# Variants of a minibinder against bacterial spermine/spermidine acetyltransferase

Target, bacterial spermine/spermidine acetyltransferase: MNIHFEAITPKNRQSVENLCLFPEQVNFIESTIDCLKEADEVPQWKPVAIYDECNLIGFAMYGYFDELSNCGELWLDRFLIDKKYQKKGYGKIAISALIQKITKEYHCKKIHLSVYDINKTAIHIYKEIGFYFNGKFDTKGEKIMVYDVF

Starting minibinder: DPDRATFSYRIEPNPDDPALVDVTLTARRGGASARRVKPLPAADTDLINARLAEYAAKPLDPSKPLLRQLPKIARHLRRYIKNGGKDDLRPN

This is the structural model for those sequences.
């Protein structure tokens, strides 16, 4: 596996919008079309395509929000792997690579994400990587998890 | 006393398309504000009002960036409308 990330451009946007999930996941994961529309309007969001070699395998979106403090907050808002590539070990490897990219790109101390408590699979993967619950909740009651950057 | 963050909204006819309404979301904390405008189906105006009134009745989390919170509200609203006025229990 050789995981890397690319910006969304006119050349890859349609392919990214066509990424597919299993039917049972559709309610957990917002569509890439909606994410890209939001990123067009919110300059803090950075959408990226996830590749293994030349194969488009997934999508992520993260953003840095500095309105409240000197150190701002880094949020991982979206992470998905196309159904063709799921359950093949891509998920954990790609999220670990994304964290390395974020930490090189930003001098942030923490990476935040939110997850519904019923998403036990995602929580397990995030805990294995090193995320922990900080005891706080997001807008609709999602639990907030944090990764400390050293 | 911690900073308070308040949420308000406005629903107006879309000037370019009568099948749409423009939904303006506004959040304020101290002197700072953030705004988001989303065109949505005019036929859903009652559902839009009902949902946004629920958000307006609660304070926003003052410890979180306003520019992150408004898009989250907009996502939840769009899913609520798409689901015919039912909560989507699992959005990110």

All structures and outcomes were computed, with each effect scored from a predicted interface and none confirmed by experiment.

## 1. R90K

R90K left predicted affinity essentially unchanged. Arg90, in the binder's C-terminal loop, had packed against target Asn27 and Phe28, whereas lysine only grazed target Ile118. That packing appeared dispensable, and the starting design remained the current lead.

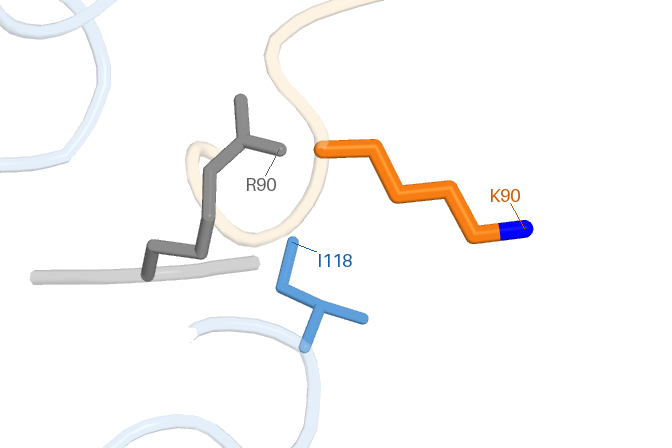
R90K near target Ile118, with the old binder overlaid on the new pose, the old side chain gray, the new one orange and target residues blue. The close-ups each come from a single predicted structure, whose polar contacts are dashed; the discussion ignores those that don't recur across predictions.

## 2. K64S

With K64S, the modelled interaction got stronger. Lys64, in the loop before binder helix 2, had only brushed target Glu67, Leu68 and Ile144, but serine rested against target Trp75. Binder Pro65 moved from target Leu68 to Trp75, and binder Arg36 gained a salt bridge to target Glu41. Replacing a poorly engaged lysine may have let the loop settle against the indole ring. This variant became the current lead.

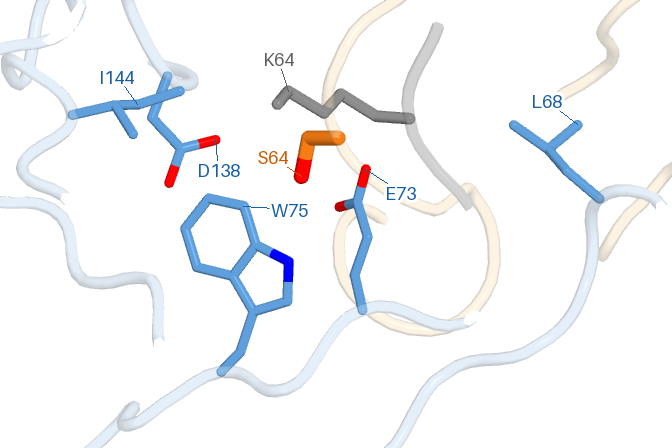
K64S with target Leu68, Glu73, Trp75, Asp138 and Ile144.

## 3. L66I

By the score, L66I was about level with the current lead. At the start of binder helix 2, both residues packed against target Glu67 and hydrogen-bonded to it through the backbone. A main-chain bond would be expected to survive a swap between these isomers. The edit was not kept.

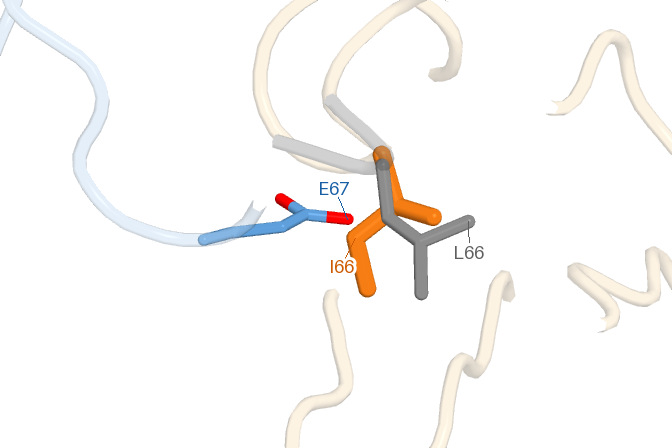
L66I beside target Glu67.

## 4. R68Y

R68Y gave higher predicted affinity. Arg68 in binder helix 2 had lain against target Trp45, Phe65 and Trp75, with salt bridges to Asp77 and Asp138 and a hydrogen bond to Ser114. Tyrosine kept all three aromatic partners and both packed against and hydrogen-bonded to Asp138. A neutral ring probably suited this aromatic pocket better than a charge, which is costly to bury. Binder Lys82 also gained a salt bridge to target Asp34, and the edit was carried forward.

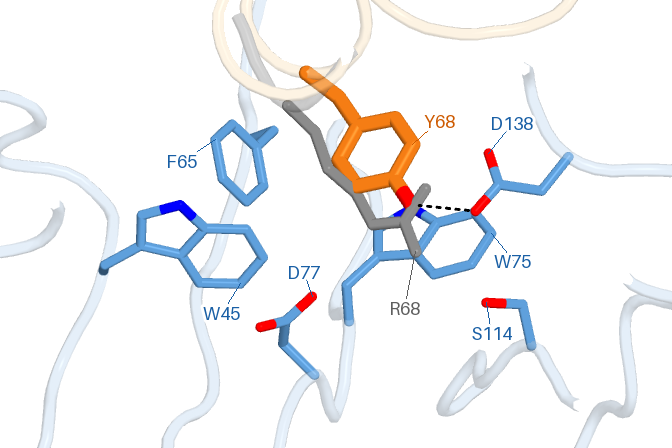
R68Y among target Trp45, Phe65, Trp75, Asp77, Ser114 and Asp138.

## 5. S64R

S64R was superior by the score. In the current lead, binder Ser64 had only a marginal contact with target Glu73. Arginine extended from the loop to lie against target Trp75 and form a salt bridge with Asp138. Because the original lysine had been inferior even to serine, charge alone was an unlikely explanation; the flat guanidinium group may have been better suited to meeting an indole and a carboxylate together. The variant became the current lead.

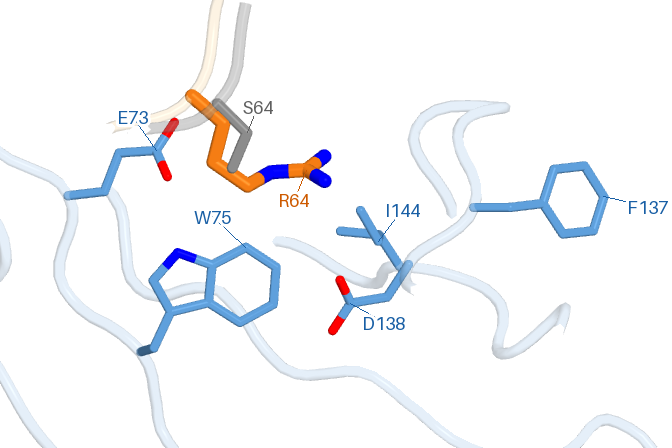
S64R with target Glu73, Trp75, Phe137, Asp138 and Ile144.

## 6. P91L

After P91L, the modelled interaction became much weaker. Neither residue made a persistent target contact from this position in the binder's C-terminal loop. Elsewhere, binder Arg90 left target Asn27, and binder Arg36 lost its salt bridge to target Glu41. Removing proline may have loosened the tail, but the contacts did not account for so large a drop. The variant was set aside.

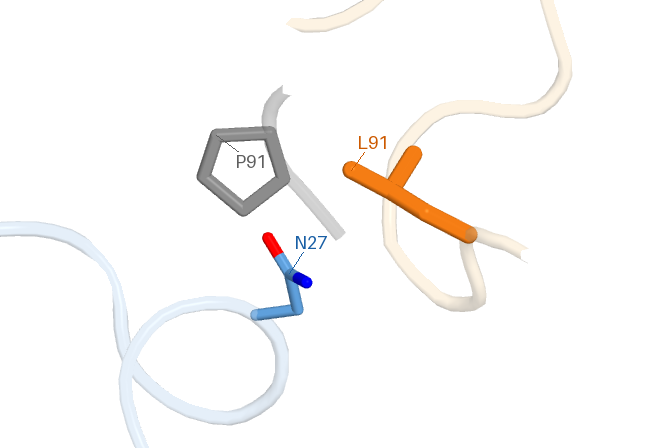
P91L near target Asn27, with the old binder overlaid on the new pose.

## 7. L67K

Predicted affinity was far lower with L67K. Leu67 in binder helix 2 had packed against target Glu67. Lysine did the same and added a backbone hydrogen bond, but formed no salt bridge. The binder's Arg36 again lost target Glu41, and its Arg90 lost target Asn27. An unpaired charge near target Phe65 may have been unfavorable, although the contacts offered no clear cause. Leucine was retained.

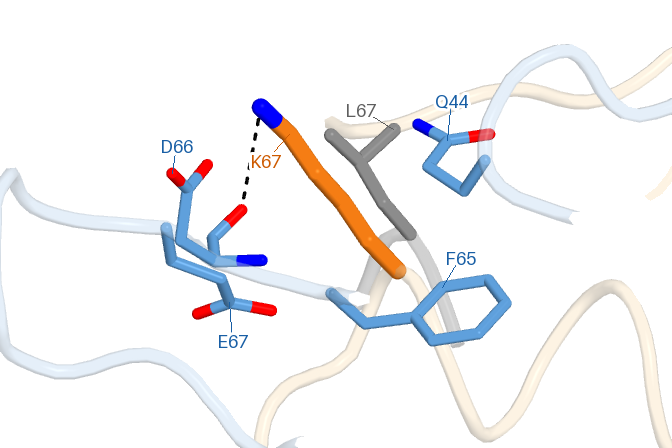
L67K with target Gln44, Phe65, Asp66 and Glu67.

## 8. Y68W

Y68W proved markedly inferior by the score. Binder Tyr68 had fitted against target Trp45, Phe65 and Trp75 while hydrogen-bonding to Asp138. With tryptophan, the complex could not be modelled with confidence, so its new contacts were unknown. The fused rings were plausibly too bulky for a pocket that had accepted arginine and tyrosine. The current lead stood.

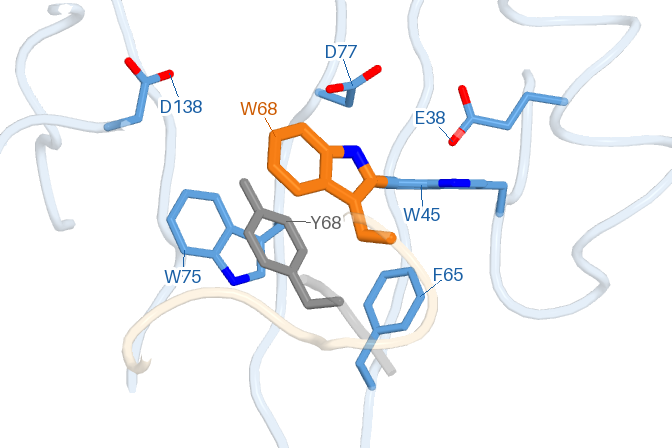
Y68W with target Glu38, Trp45, Phe65, Trp75, Asp77 and Asp138.

## 9. K72E

K72E greatly weakened the modelled interaction. Lys72 in binder helix 2 had formed a salt bridge with target Asp138. Glutamate hydrogen-bonded to target Thr139 but placed a negative charge beside Asp138, which also lost its bonds to binder Arg64 and Tyr68. Repulsion probably disrupted this whole polar network, and the edit was discarded.

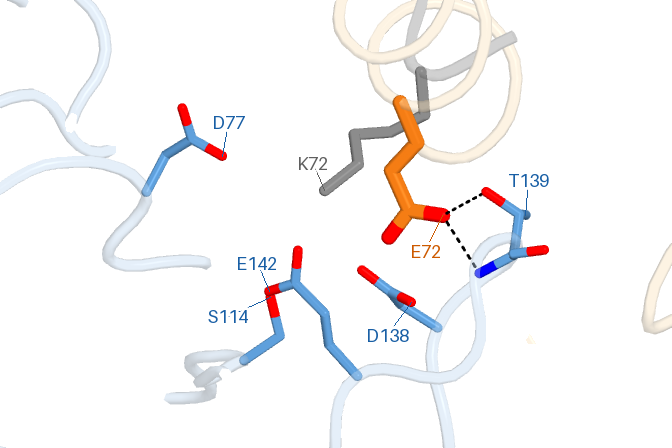
K72E with target Asp77, Ser114, Asp138, Thr139 and Glu142.

## 10. R64E

R64E resulted in much lower predicted affinity. It removed the binder loop arginine that had lain on target Trp75 and paired with Asp138, and no reliable placement of the binder emerged. A carboxylate near target Asp138 and Glu73 would be expected to be repelled, which may explain the loss. The variant was not pursued.

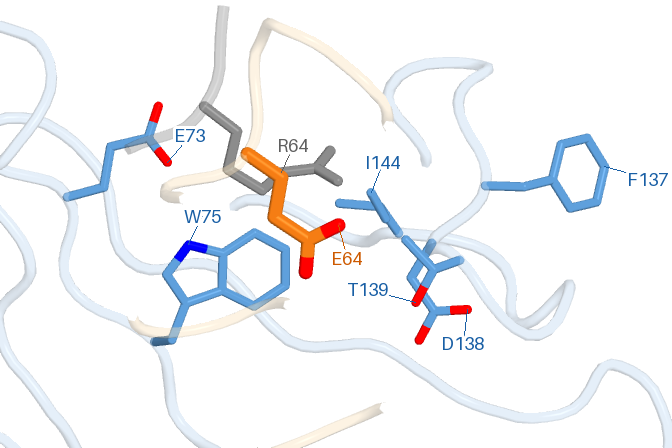
R64E with target Glu73, Trp75, Asp138 and Ile144.

## 11. R64L

The R64L variant was inferior by the score, though less severely than R64E. Leucine still touched target Trp75 and Asp138 but could not replace the salt bridge. Binder Arg36 and Lys38 also lost their pairing with target Glu41, which binder Arg35 took over. The series suggested that position 64 did best with ring packing and a well-placed positive charge combined. Arg64 stayed.

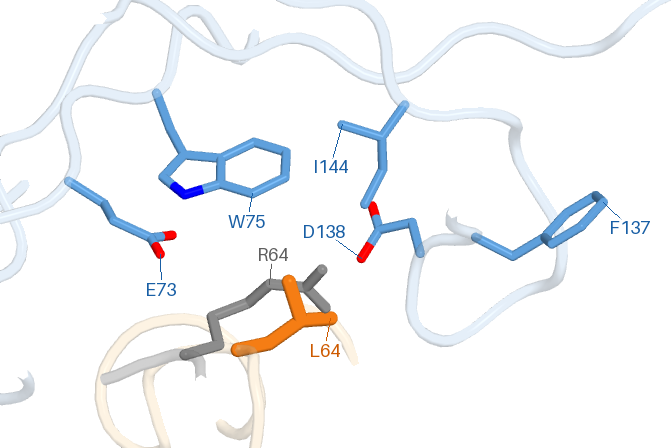
R64L with target Glu73, Trp75, Asp138 and Ile144.

## 12. P71V + P91L

Together, P71V + P91L strengthened the modelled interaction. In binder helix 2, Pro71 had touched target Val42, and valine reached Trp45 as well. In the tail, Leu91 packed against target Tyr116, where proline had lacked a stable partner. Binder Leu67 also gained contact with target Phe65.

Valine may have filled the hydrophobic patch better while restoring a backbone amide hydrogen to the helix. P91L alone had been strongly unfavorable, so its effect may have depended on position 71, but P71V was never tested alone. Both edits entered the current lead.

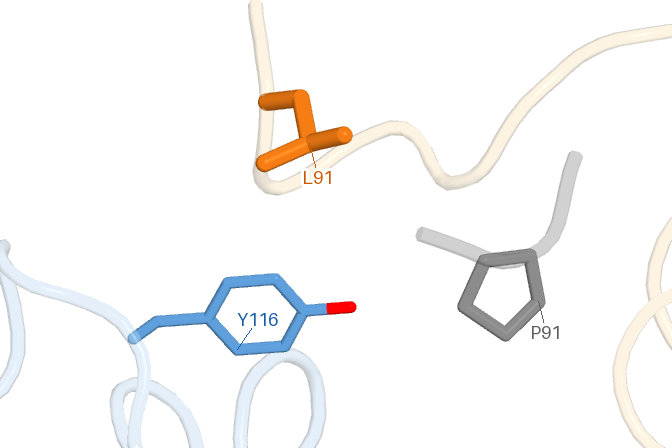
P91L beside target Tyr116, with the old binder overlaid on the new pose.

## 13. Y68L

Y68L made no appreciable difference to predicted affinity. Leucine preserved the binder's packing against target Trp45, Phe65 and Trp75 but gave up tyrosine's hydrogen bond to Asp138, and binder Lys72 lost its salt bridge to target Glu142. The pocket therefore seemed to favor a neutral, hydrophobic side chain of suitable size, without requiring a ring or a hydroxyl. Tyr68 remained in the current lead.

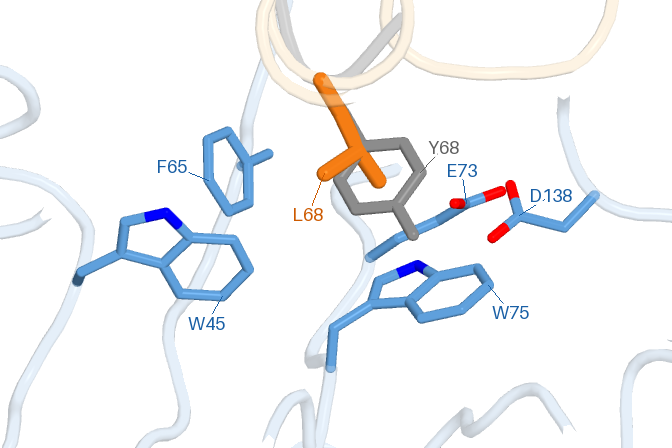
Y68L among target Trp45, Phe65, Glu73, Trp75 and Asp138.

## 14. K38H + V71I

The modelled interaction was weaker with K38H + V71I. Lys38 on binder strand 3 had paired with target Glu41, whereas histidine, largely neutral at physiological pH, found no lasting partner. Ile71 kept valine's contacts with target Val42 and Trp45 and added Phe65, while binder Arg78 lost its salt bridges to target Glu30 and Asp34. The lost lysine charge, a helix nudged by the larger isoleucine, or both could have been responsible. Neither edit was kept.

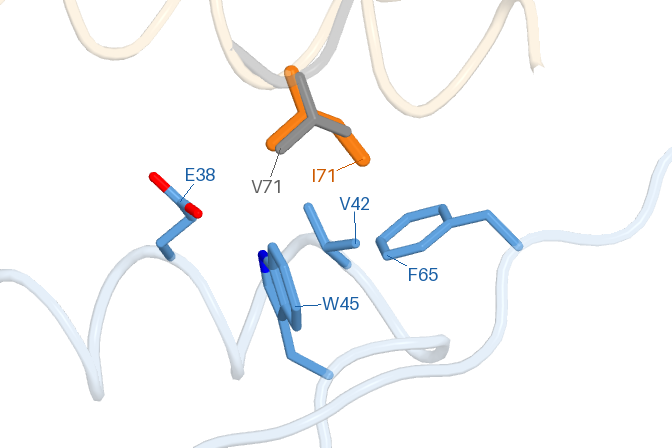
V71I with target Glu38, Val42, Trp45 and Phe65.

## 15. A32D

Predicted affinity was higher with A32D. Ala32 on binder strand 3 had made no consistent target contact. Aspartate hydrogen-bonded to target Ser69, despite lying near the like-charged target Glu67. The binder's tail also shifted: Leu91 moved from target Tyr116 to Ile29 and Glu30, and Asn92 formed a main-chain hydrogen bond with target Phe28. The Ser69 bond, the new tail position or both may have outweighed the repulsion. This variant became the current lead.

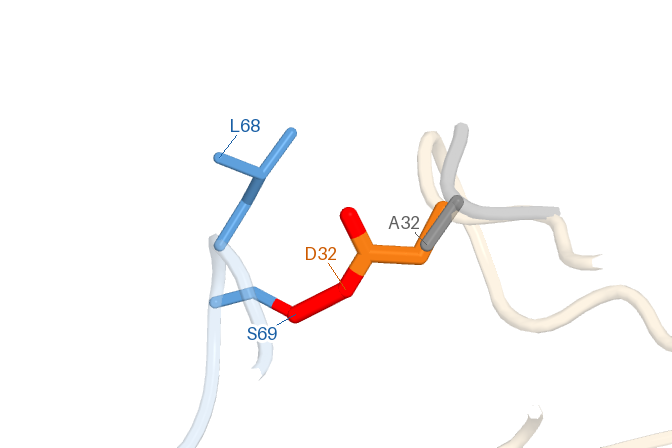
A32D beside target Leu68 and Ser69.

## 16. K72G

By the score, K72G was far inferior. Binder Lys72 had bridged target Asp138 and Glu142 and packed against Thr139, and glycine retained none of these contacts. Binder Tyr68 also lost target Asp138, and binder His76 lost target Thr139. Glycine can destabilize a helix, but together with K72E the result suggested that the lysine's positive charge anchored this acidic loop. Lys72 was kept.

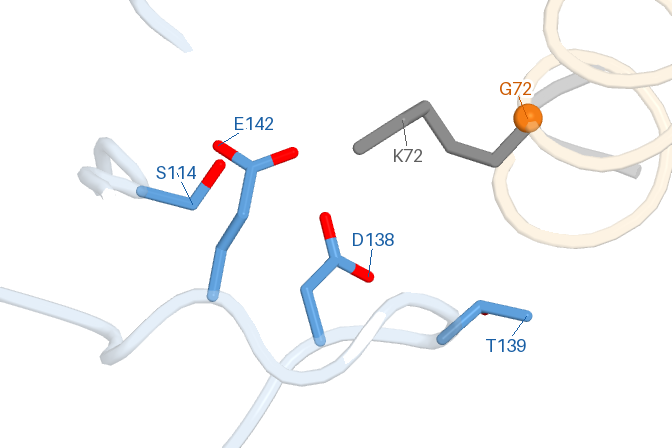
K72G with target Ser114, Asp138, Thr139 and Glu142.

## 17. R78Y + D87T

R78Y + D87T left the modelled interaction about as strong as before. Arg78 in binder helix 2 had formed salt bridges with target Glu30 and Asp34; tyrosine instead packed against Asp34 and hydrogen-bonded to it. In the binder's tail, Asp87 had only skimmed target Lys140, and threonine made no sustained contact. Both positions may have been tolerant, or the effects may have cancelled. The edits were not carried forward.

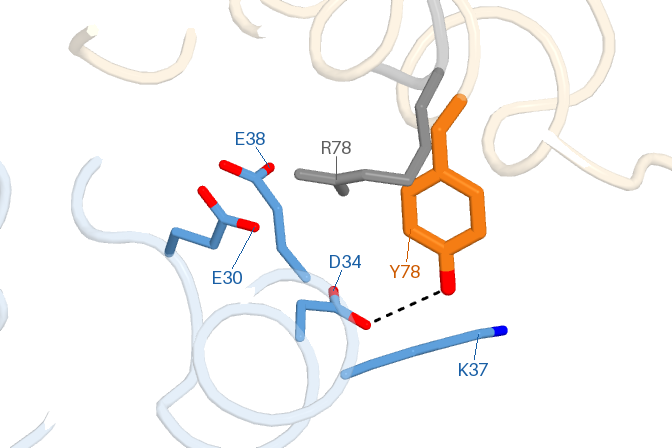
R78Y with target Glu30, Asp34, Lys37 and Glu38.

## Final design and target preferences

The best design was variant 15, which differed from the start by A32D + K64R + R68Y + P71V + P91L. Its predicted affinity was far higher, and its interface was modelled with confidence.

Final minibinder: DPDRATFSYRIEPNPDDPALVDVTLTARRGGDSARRVKPLPAADTDLINARLAEYAAKPLDPSRPLLYQLVKIARHLRRYIKNGGKDDLRLN

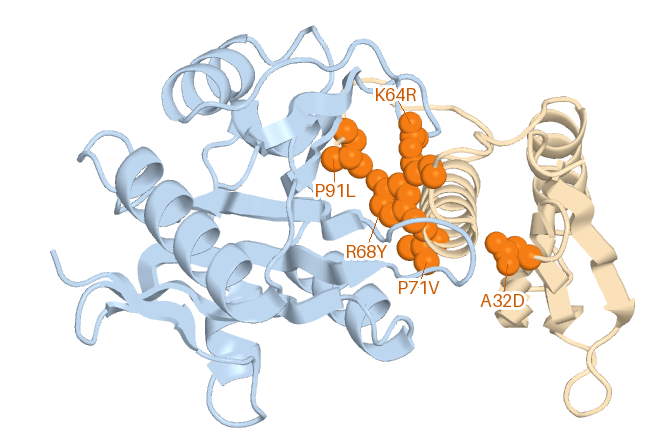
The final complex, with the target pale blue, the binder pale orange and side chains that differ from the start shown as orange spheres.

The predictions favored a binder that covered the target's aromatic patch of Trp45, Phe65 and Trp75 with neutral side chains and met the surrounding acids with positive charges. Binder helix 2 and the loop before it carried most of this interface. Position 68 suited tyrosine or leucine, position 67 favored leucine over lysine, and Val71 covered target Val42 and Trp45, although its benefit was seen only alongside Leu91. Arg64 and Lys72 converged on target Asp138, with the arginine also lying on Trp75 and the lysine reaching Glu142.

At the edges, the predictions favored aspartate at binder position 32, next to target Ser69. Binder Arg36 and Lys38 paired with target Glu41, and Arg75, Arg78, Arg79 and Lys82 met other target acids, but none of these was tested alone. Positions 66 and 90 tolerated conservative edits. The changes to avoid, by these predictions, were acidic residues at 64 or 72, leucine at 64, glycine at 72, lysine at 67, tryptophan at 68, and leucine at 91 while position 71 was still proline.